# Nanobody variants against DNA polymerase III subunit theta

The target is bacterial DNA polymerase III subunit theta: MSESMKKPRMTQEEEDEIETLTKGLVMRDKMKLPKIDREVEQQRPARLRPWFRERLKFHRDAVRNS

The starting nanobody, numbered sequentially along its chain: EVQLVESGGGLVQPGRSLTLSCAASGFPISGSFPGWYRQAPGKQRELVAAIHGDKAMDADSVKGRFTISRDNAKNSIYLQMNSLRPEDTALYYCAIEKLRRGGGGPGVLKLYWGQGTQVTVSS

Modelled complex:
């Protein structure tokens, strides 16, 4: 059910940026820093925000399952 | 104009150490969130260490071997890499996230990248 979101069209640069930002948010979690998820998501083009949320969940889950 | 310039890469033998440097210009690094990233051919770019204030952490992929630090007076960030392995071979980038909240509007996150420095670990 959590995988119902389709991967949107994006450039390699857009994809790389989302991976970088989401992994950075995970590092902020590990460091117990204030969450800035909303600010980071809102700066994405609207078409990419569902993908951003999916990748953030993916990377957070990966840390919890490791 | 913001510039990040990495240096210190090179060819080293497994088990050795290397220190990378990243000089920032165009803004002070204080109050930012610097990190070191790496990308090997055919792999996704990955964060290996980050620092916020005096708190530094490495990623699980380099657990206990890499240490990020910063020197605000020199406007620089560093990566100490110990016990290097062939799988650490990659292009290493410094990056800085800065949240700008001036002017009463919503905060704006800016991400700045250097050009990268190559680290090759090979016998």
């Amino acid at each position: 059910m959590s995988e119902s979101m389709k991967k949107p069209r994006m450039t390699q640069e857009e994809e790389d940026e989302i991976e970088t930002l989401t992994k950075g948010l995970v590092m902020r979690d590990k460091m117990k820093l204030p969450k800035i998820d909303r600010e980071v998501e809102q700066q994405r083009p609207a078409r990419l925000r569902p993908w951003f949320r999916e990748r953030l969940k993916f990377h957070r889950d990966a840390v919890r399952n490791s | 104009e913001v510039q990040l310039v990495e240096s210190g890469g090179g060819l080293v033998q497994p088990g050795r150490s290397l220190t990378l440097s990243c000089a920032a210009s165009g803004f002070p690094i204080s109050g930012s969130f610097p990190g070191w990233y790496r990308q090997a051919p055919g792999k996704q770019r990955e964060l290996v260490a980050a620092i916020h204030g005096d708190k530094a952490m490495d990623a699980d992929s380099v657990k206990g071997r890499f240490t990020i630090s910063r020197d605000n007076a020199k406007n620089s960030i560093y990566l100490q890499m110990n016990s290097l392995r062939p799988e650490d071979t990659a292009l290493y980038y410094c990056a800085i996230e800065k949240l700008r909240r001036g002017g009463g509007g919503p905060g704006v996150l800016k991400l700045y990248w250097g050009q990268g420095t190559q680290v090759t670990v090979s016998s």

All structures and binding changes here are computed predictions, and none has been checked by measurement.

## A to V at position 56

The first variant replaces A with V at binder position 56, in CDR2, where alanine only grazes the target's M31. Predicted binding verdict: worsened, so the starting design remains the parent, the best design so far. The variant has no reliable pose, but valine's branch next to the backbone may suit this loop poorly.

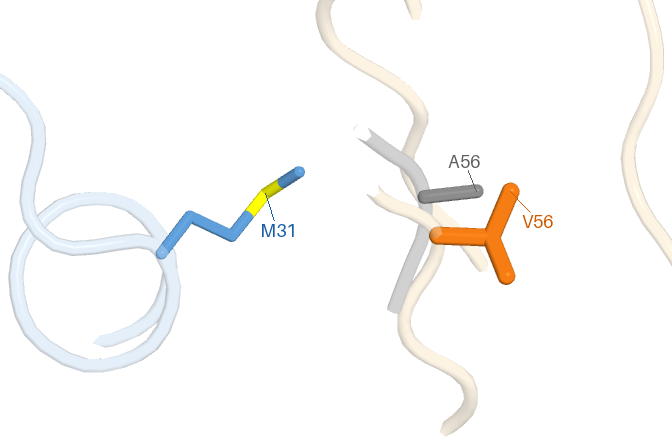
A to V at position 56, with the old side chain in gray, the new one in orange and the target's M31 in blue. In every panel, a dashed line is a polar contact in that particular model; the text counts only contacts that most of the models share.

## A to L at position 59, R to S at position 101

The binder's A59, in CDR2, brushes the target's M27, while R101, in CDR3, forms a salt bridge with the target's E39. With L and S in their places, predicted binding strength is far lower than for the parent. Crowding at 59 or the lost charge at 101 could be responsible.

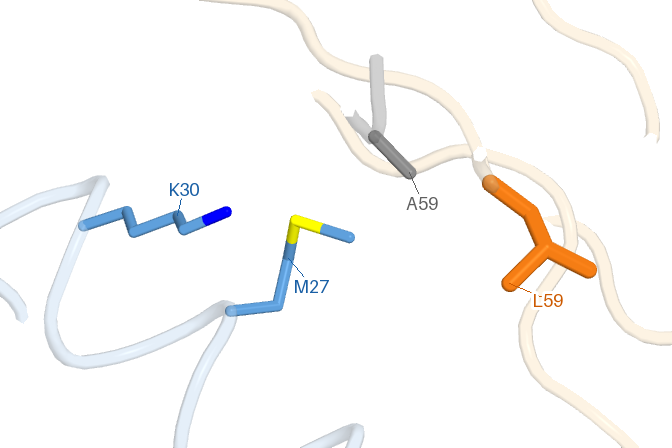
A to L at position 59, beside the target's M27 and K30.

## G to Y at position 107

G107, in CDR3, sits lightly against the target's E39 and Q43. The thing to know about tyrosine here is that it is predicted to weaken the interaction. No trustworthy pose emerges, though a rigid, uncharged ring may be a poor match for this polar patch.

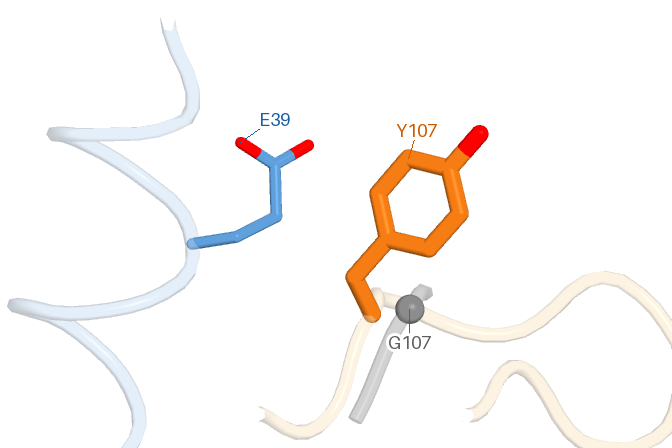
G to Y at position 107, near the target's E39.

## F to W at position 33, L to R at position 109

F33, in CDR1, rests against the target's R28, M31 and L33. L109, in CDR3, contacts the target's V40 and makes a backbone hydrogen bond to its Q43. The binder bearing W33 and R109 is predicted to underperform the parent. An oversized ring and a charge beside valine are both plausible causes.

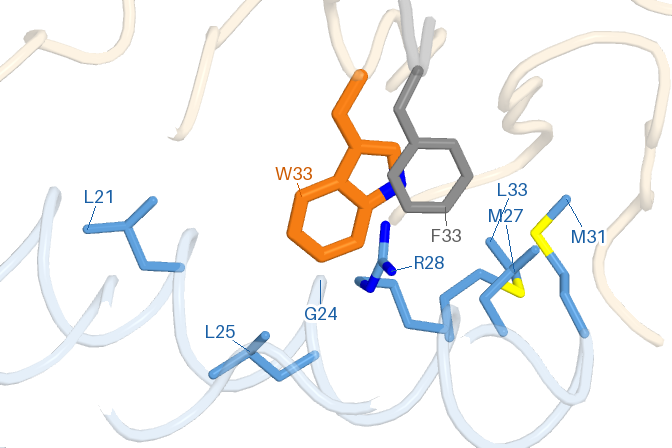
F to W at position 33, among target residues including R28, M31 and L33.

## F to T at position 33

Here F33 alone changes, giving up the ring that meets the target's R28, M31 and L33 for threonine. The computed verdict on binding: worsened. The new contacts are uncertain, but a small polar side chain probably cannot cover the same nonpolar surface.

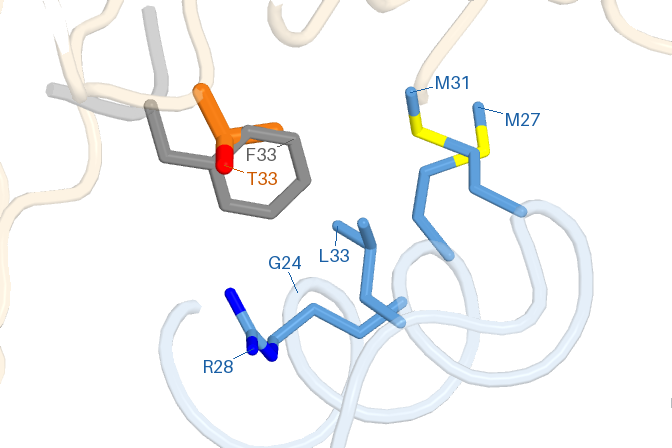
F to T at position 33, facing the target's G24, M27, R28, M31 and L33.

## F to L at position 33, A to R at position 59

Leucine replaces the same ring, and arginine replaces A59 at the edge of the target's M27. Modelled binding is far weaker than for the parent. Leucine may fill the ring's space poorly, or arginine may be repelled by the target's nearby K30; this pair cannot separate the two.

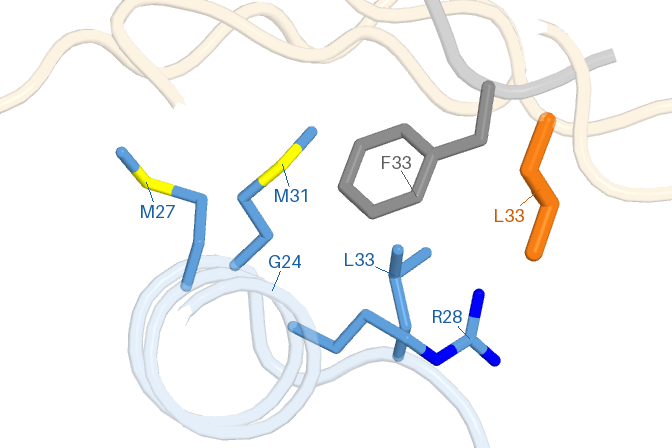
F to L at position 33, with the target's G24, M27, R28, M31 and L33.

## D to G at position 58, V to W at position 108

D58, in CDR2, just reaches the target's M27, and V108, in CDR3, just reaches its Q43. Replacing them with G and W is predicted to weaken the interaction. Such faint contacts do not explain the loss, which might instead reflect altered loop shapes.

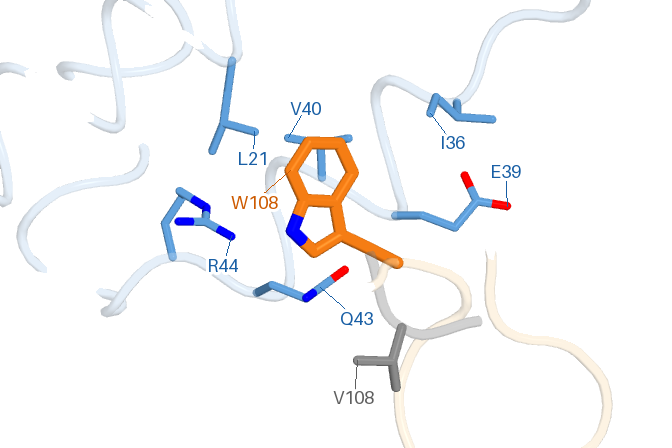
V to W at position 108, laid onto the parent's pose near target residues including V40, Q43 and R44.

## V to N at position 108

This time V108, with its slight contact to the target's Q43, becomes asparagine. The binder bearing it underperforms the parent in the prediction. Two amides can hydrogen bond in principle, but there is no dependable pose to show such a pairing or explain the decline.

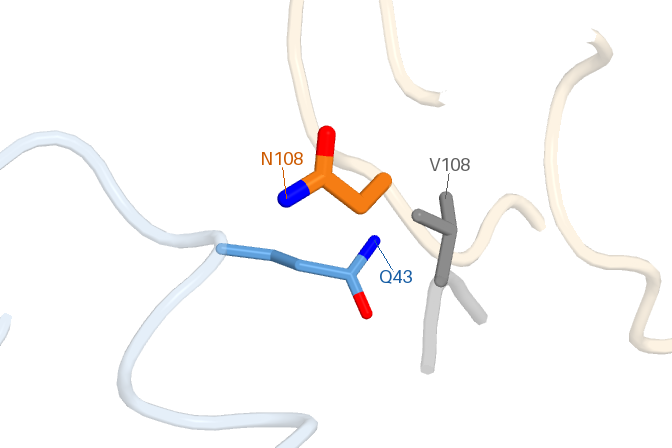
V to N at position 108, laid onto the parent's pose beside the target's Q43.

## L to D at position 109

Aspartate replaces L109, which lies against the target's V40 and makes a backbone hydrogen bond to its Q43. Predicted binding verdict: worsened, leaving the starting design as the parent. A backbone bond needs no particular side chain, so the likelier cost is putting a carboxylate against a nonpolar surface.

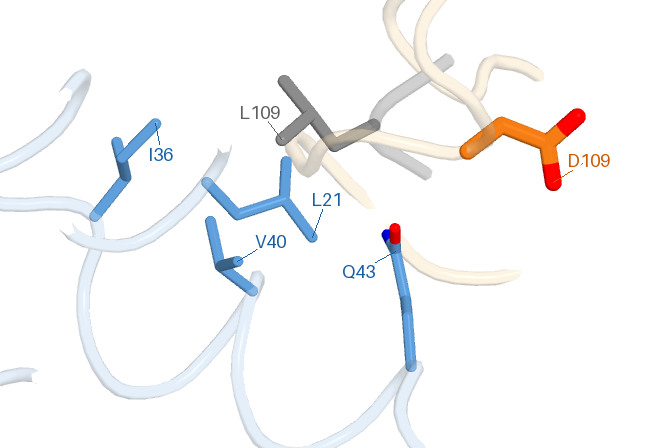
L to D at position 109, with the target's L21, I36, V40 and Q43.

## G to R at position 107

Arginine replaces the CDR3 glycine that skims the target's E39 and Q43. Predicted binding strength is higher than for the parent, and this variant becomes the new parent.

R107 forms a salt bridge with the target's E39, and elsewhere the binder's E97 gains one with the target's R28. Since tyrosine fares worse here, the benefit probably comes from a positive charge on a flexible side chain rather than from size alone.

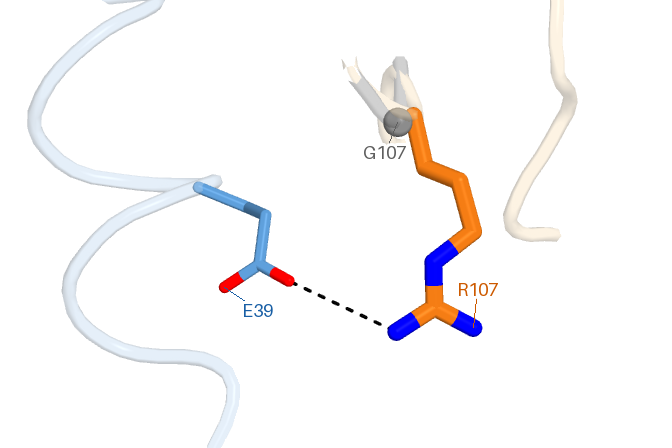
G to R at position 107, beside the target's E39.

## I to T at position 51, L to V at position 99

I51, in CDR2, has marginal contact with the target's M31, as does L99, in CDR3, with its I36. Shrinking them to T and V is predicted to weaken the interaction greatly. The contacts offer little explanation, though either residue might help hold its loop in shape.

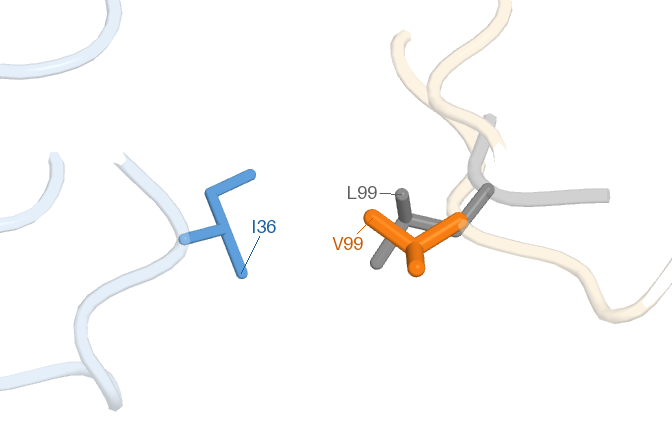
L to V at position 99, near the target's I36.

## M to I at position 57

M57, in CDR2, lies across the target's M27, K30 and M31. The binder bearing isoleucine here is predicted to fall far short of the parent, and it cannot be placed with confidence. Both residues are nonpolar, so shape is the likely problem: isoleucine branches near the backbone and may crowd the target helix.

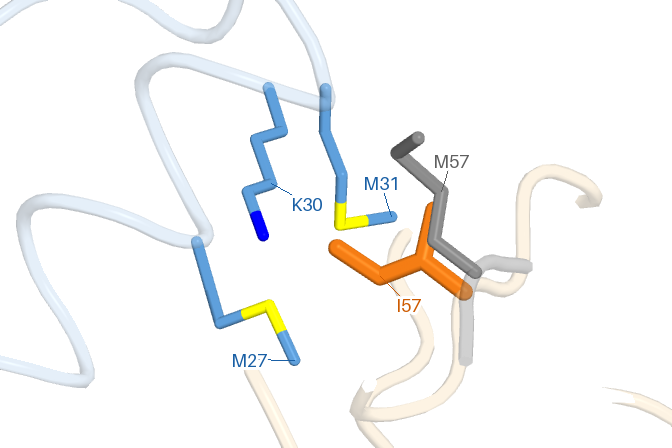
M to I at position 57, with the target's M27, K30 and M31.

## L to F at position 99

Phenylalanine replaces L99, which hardly reaches the target's I36. The computed verdict on binding: improved, so F99 joins R107 in the parent.

The ring settles against the target's I36 and E39, and the binder's F33 picks up contact with the target's G24. The larger, flatter side chain seems to fill space that leucine leaves open.

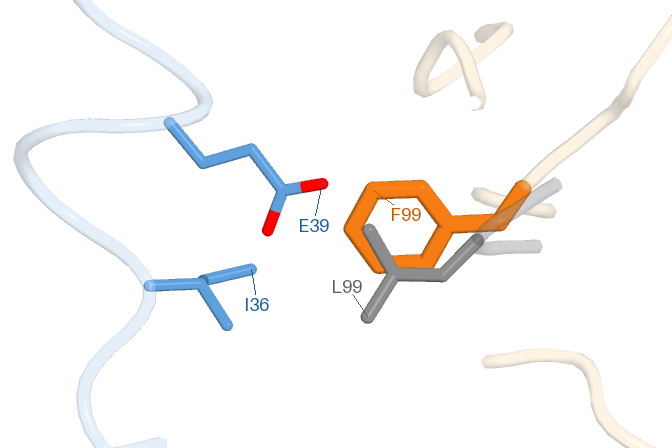
L to F at position 99, beside the target's I36 and E39.

## M to A at position 57, E to W at position 97

Alanine replaces M57, which covers the target's M27, K30 and M31. Tryptophan replaces E97, the CDR3 salt bridge partner of the target's R28. Modelled binding is stronger than for the parent, and both replacements carry forward.

A57 keeps the target's K30 and M31 but lets go of M27, while the binder's D58 gains a salt bridge and a backbone hydrogen bond with K30. W97 trades the salt bridge for packing against the target's L21, G24, L25 and I36, and the binder's F33 loses touch with G24 and M27. Either a closer approach by CDR2 or the new nonpolar contact could account for the gain.

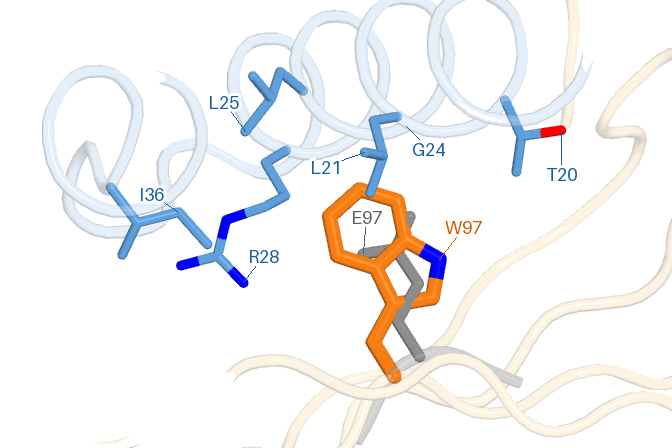
E to W at position 97, among the target's T20, L21, G24, L25, R28 and I36.

## W to E at position 97

This variant keeps A57 but restores glutamate at 97, taking the ring away from the target's L21, G24, L25 and I36. The thing to know is that it leaves the predicted interaction about as strong as before. The parent keeps W97.

The salt bridge to the target's R28 returns, as does the binder's F33 contact with G24. Meanwhile the binder's D58 loses its salt bridge to the target's K30, and L111 its contact with the target's L21. Because the previous gain survives without tryptophan, A57 is probably its main source.

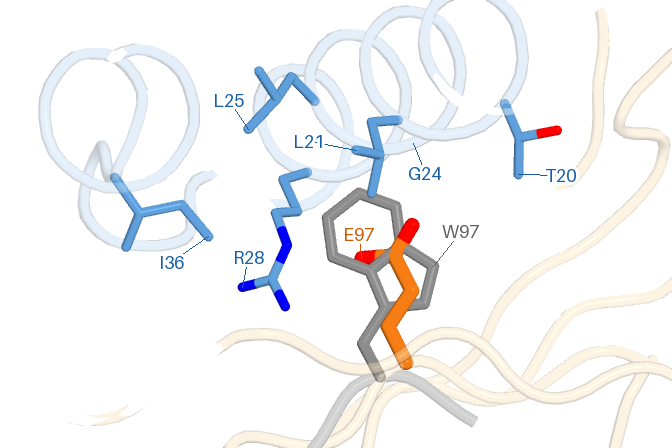
W to E at position 97, with target residues including L21, G24, L25 and R28.

## A to L at position 56

Leucine replaces A56, on the fringe of the target's M31. The binder bearing it is predicted to perform like the parent, which keeps alanine.

L56 also only grazes M31, though the binder's A57 gains contact with the target's M27. This suggests that valine's trouble is its branching rather than its size, although the two variants have different parents.

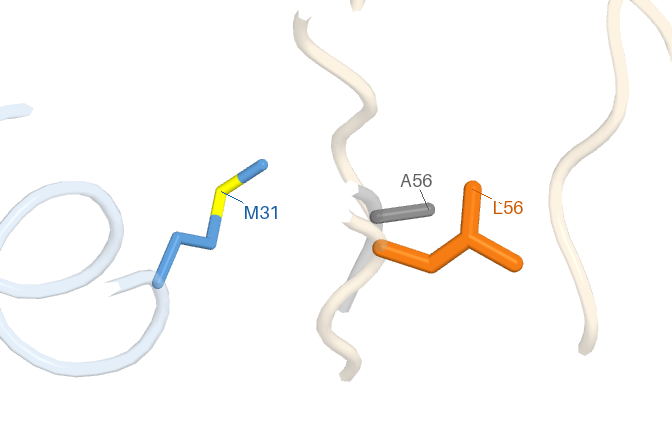
A to L at position 56, near the target's M31.

## L to H at position 111

Histidine replaces L111, a CDR3 residue that now leans on the target's L21. Predicted binding verdict: worsened. H111 still meets L21, so lost contact is not the explanation. A polar ring is probably a poorer partner for leucine than another leucine is.

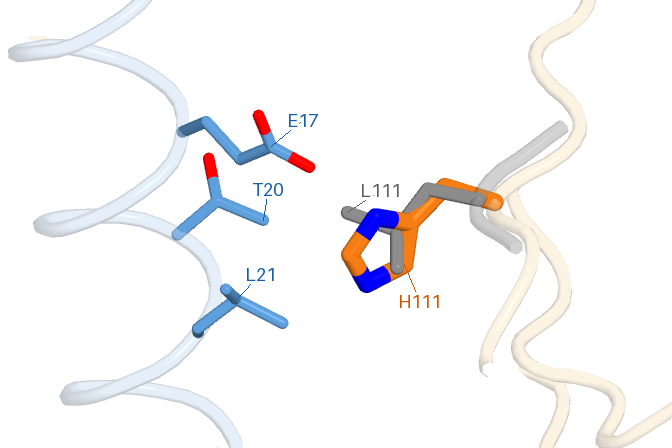
L to H at position 111, with the target's E17, T20 and L21.

## F to H at position 33

Histidine takes the place of F33 against the target's R28, M31 and L33. Predicted binding strength is far lower than for the parent.

H33 hydrogen bonds to R28 but gives up the packing, while the binder's A57 gains contact with the target's M27. The polar bond apparently cannot repay the loss of a well-fitted nonpolar ring, in line with the threonine result.

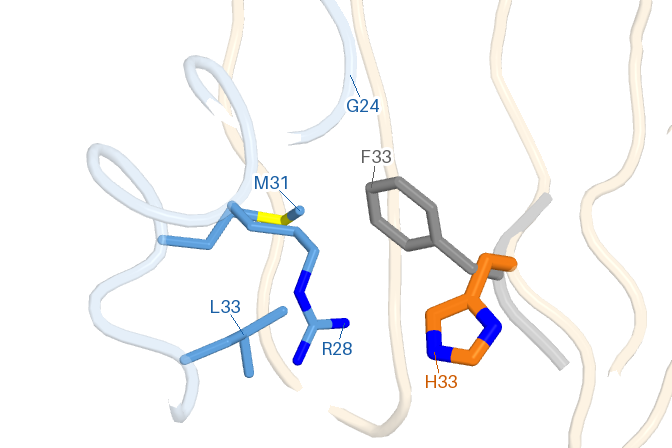
F to H at position 33, facing the target's G24, R28, M31 and L33.

## W to F at position 97

Phenylalanine replaces W97, which spans the target's L21, G24, L25 and I36. This replacement is predicted to weaken the interaction sharply.

F97 reaches only the target's T20 and L21, and the binder's L111 loses its hold on L21. Given that glutamate does about as well as tryptophan, phenylalanine probably suffers from offering neither the broad packing nor the salt bridge.

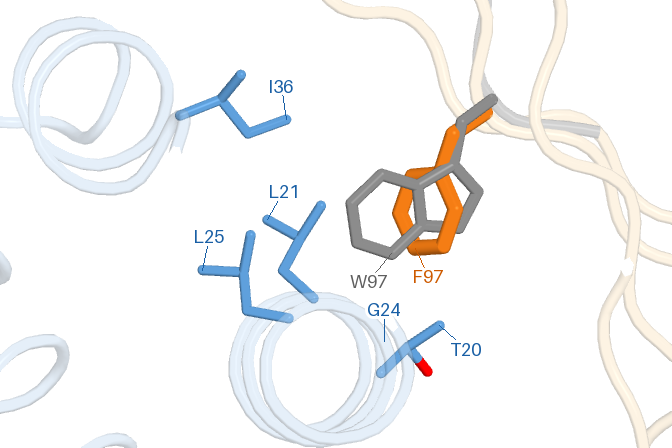
W to F at position 97, among the target's T20, L21, G24, L25 and I36.

## The design with A57, W97, F99 and R107

The best design carries M to A at position 57, E to W at position 97, L to F at position 99 and G to R at position 107. It is predicted to bind far better than the start, with a confidently modelled interface.

Its sequence: EVQLVESGGGLVQPGRSLTLSCAASGFPISGSFPGWYRQAPGKQRELVAAIHGDKAADADSVKGRFTISRDNAKNSIYLQMNSLRPEDTALYYCAIWKFRRGGGGPRVLKLYWGQGTQVTVSS

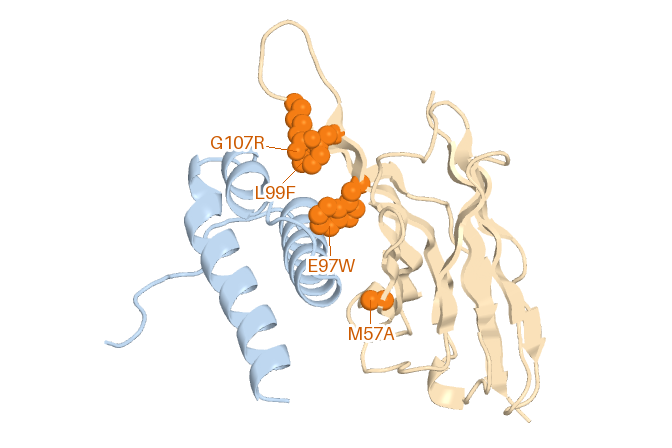
The whole final complex, with the target in pale blue, the binder in pale orange and side chains that differ from the start as orange spheres.

## What this target wants from a binder

The predictions favor fitted nonpolar side chains flanked by complementary charges. That means phenylalanine at binder position 33 against the target's R28, M31 and L33, phenylalanine at 99 against its I36 and E39, and leucine at 109 and 111. Position 97 can take either tryptophan for broad packing or glutamate to pair with the target's R28.

For charge, they favor arginine at 107 opposite the target's E39, and aspartates at 58 and 60 opposite its K30, with a small alanine at 57. The binder's framework residues R45, L47 and W113 also meet the target's K23, M27 and T20, respectively, though no variant tests them.

The predictions disfavor polar replacements at 33, 108 and 111, aspartate at 109, tyrosine at 107, phenylalanine at 97, and side chains that branch next to the backbone at 56 and 57.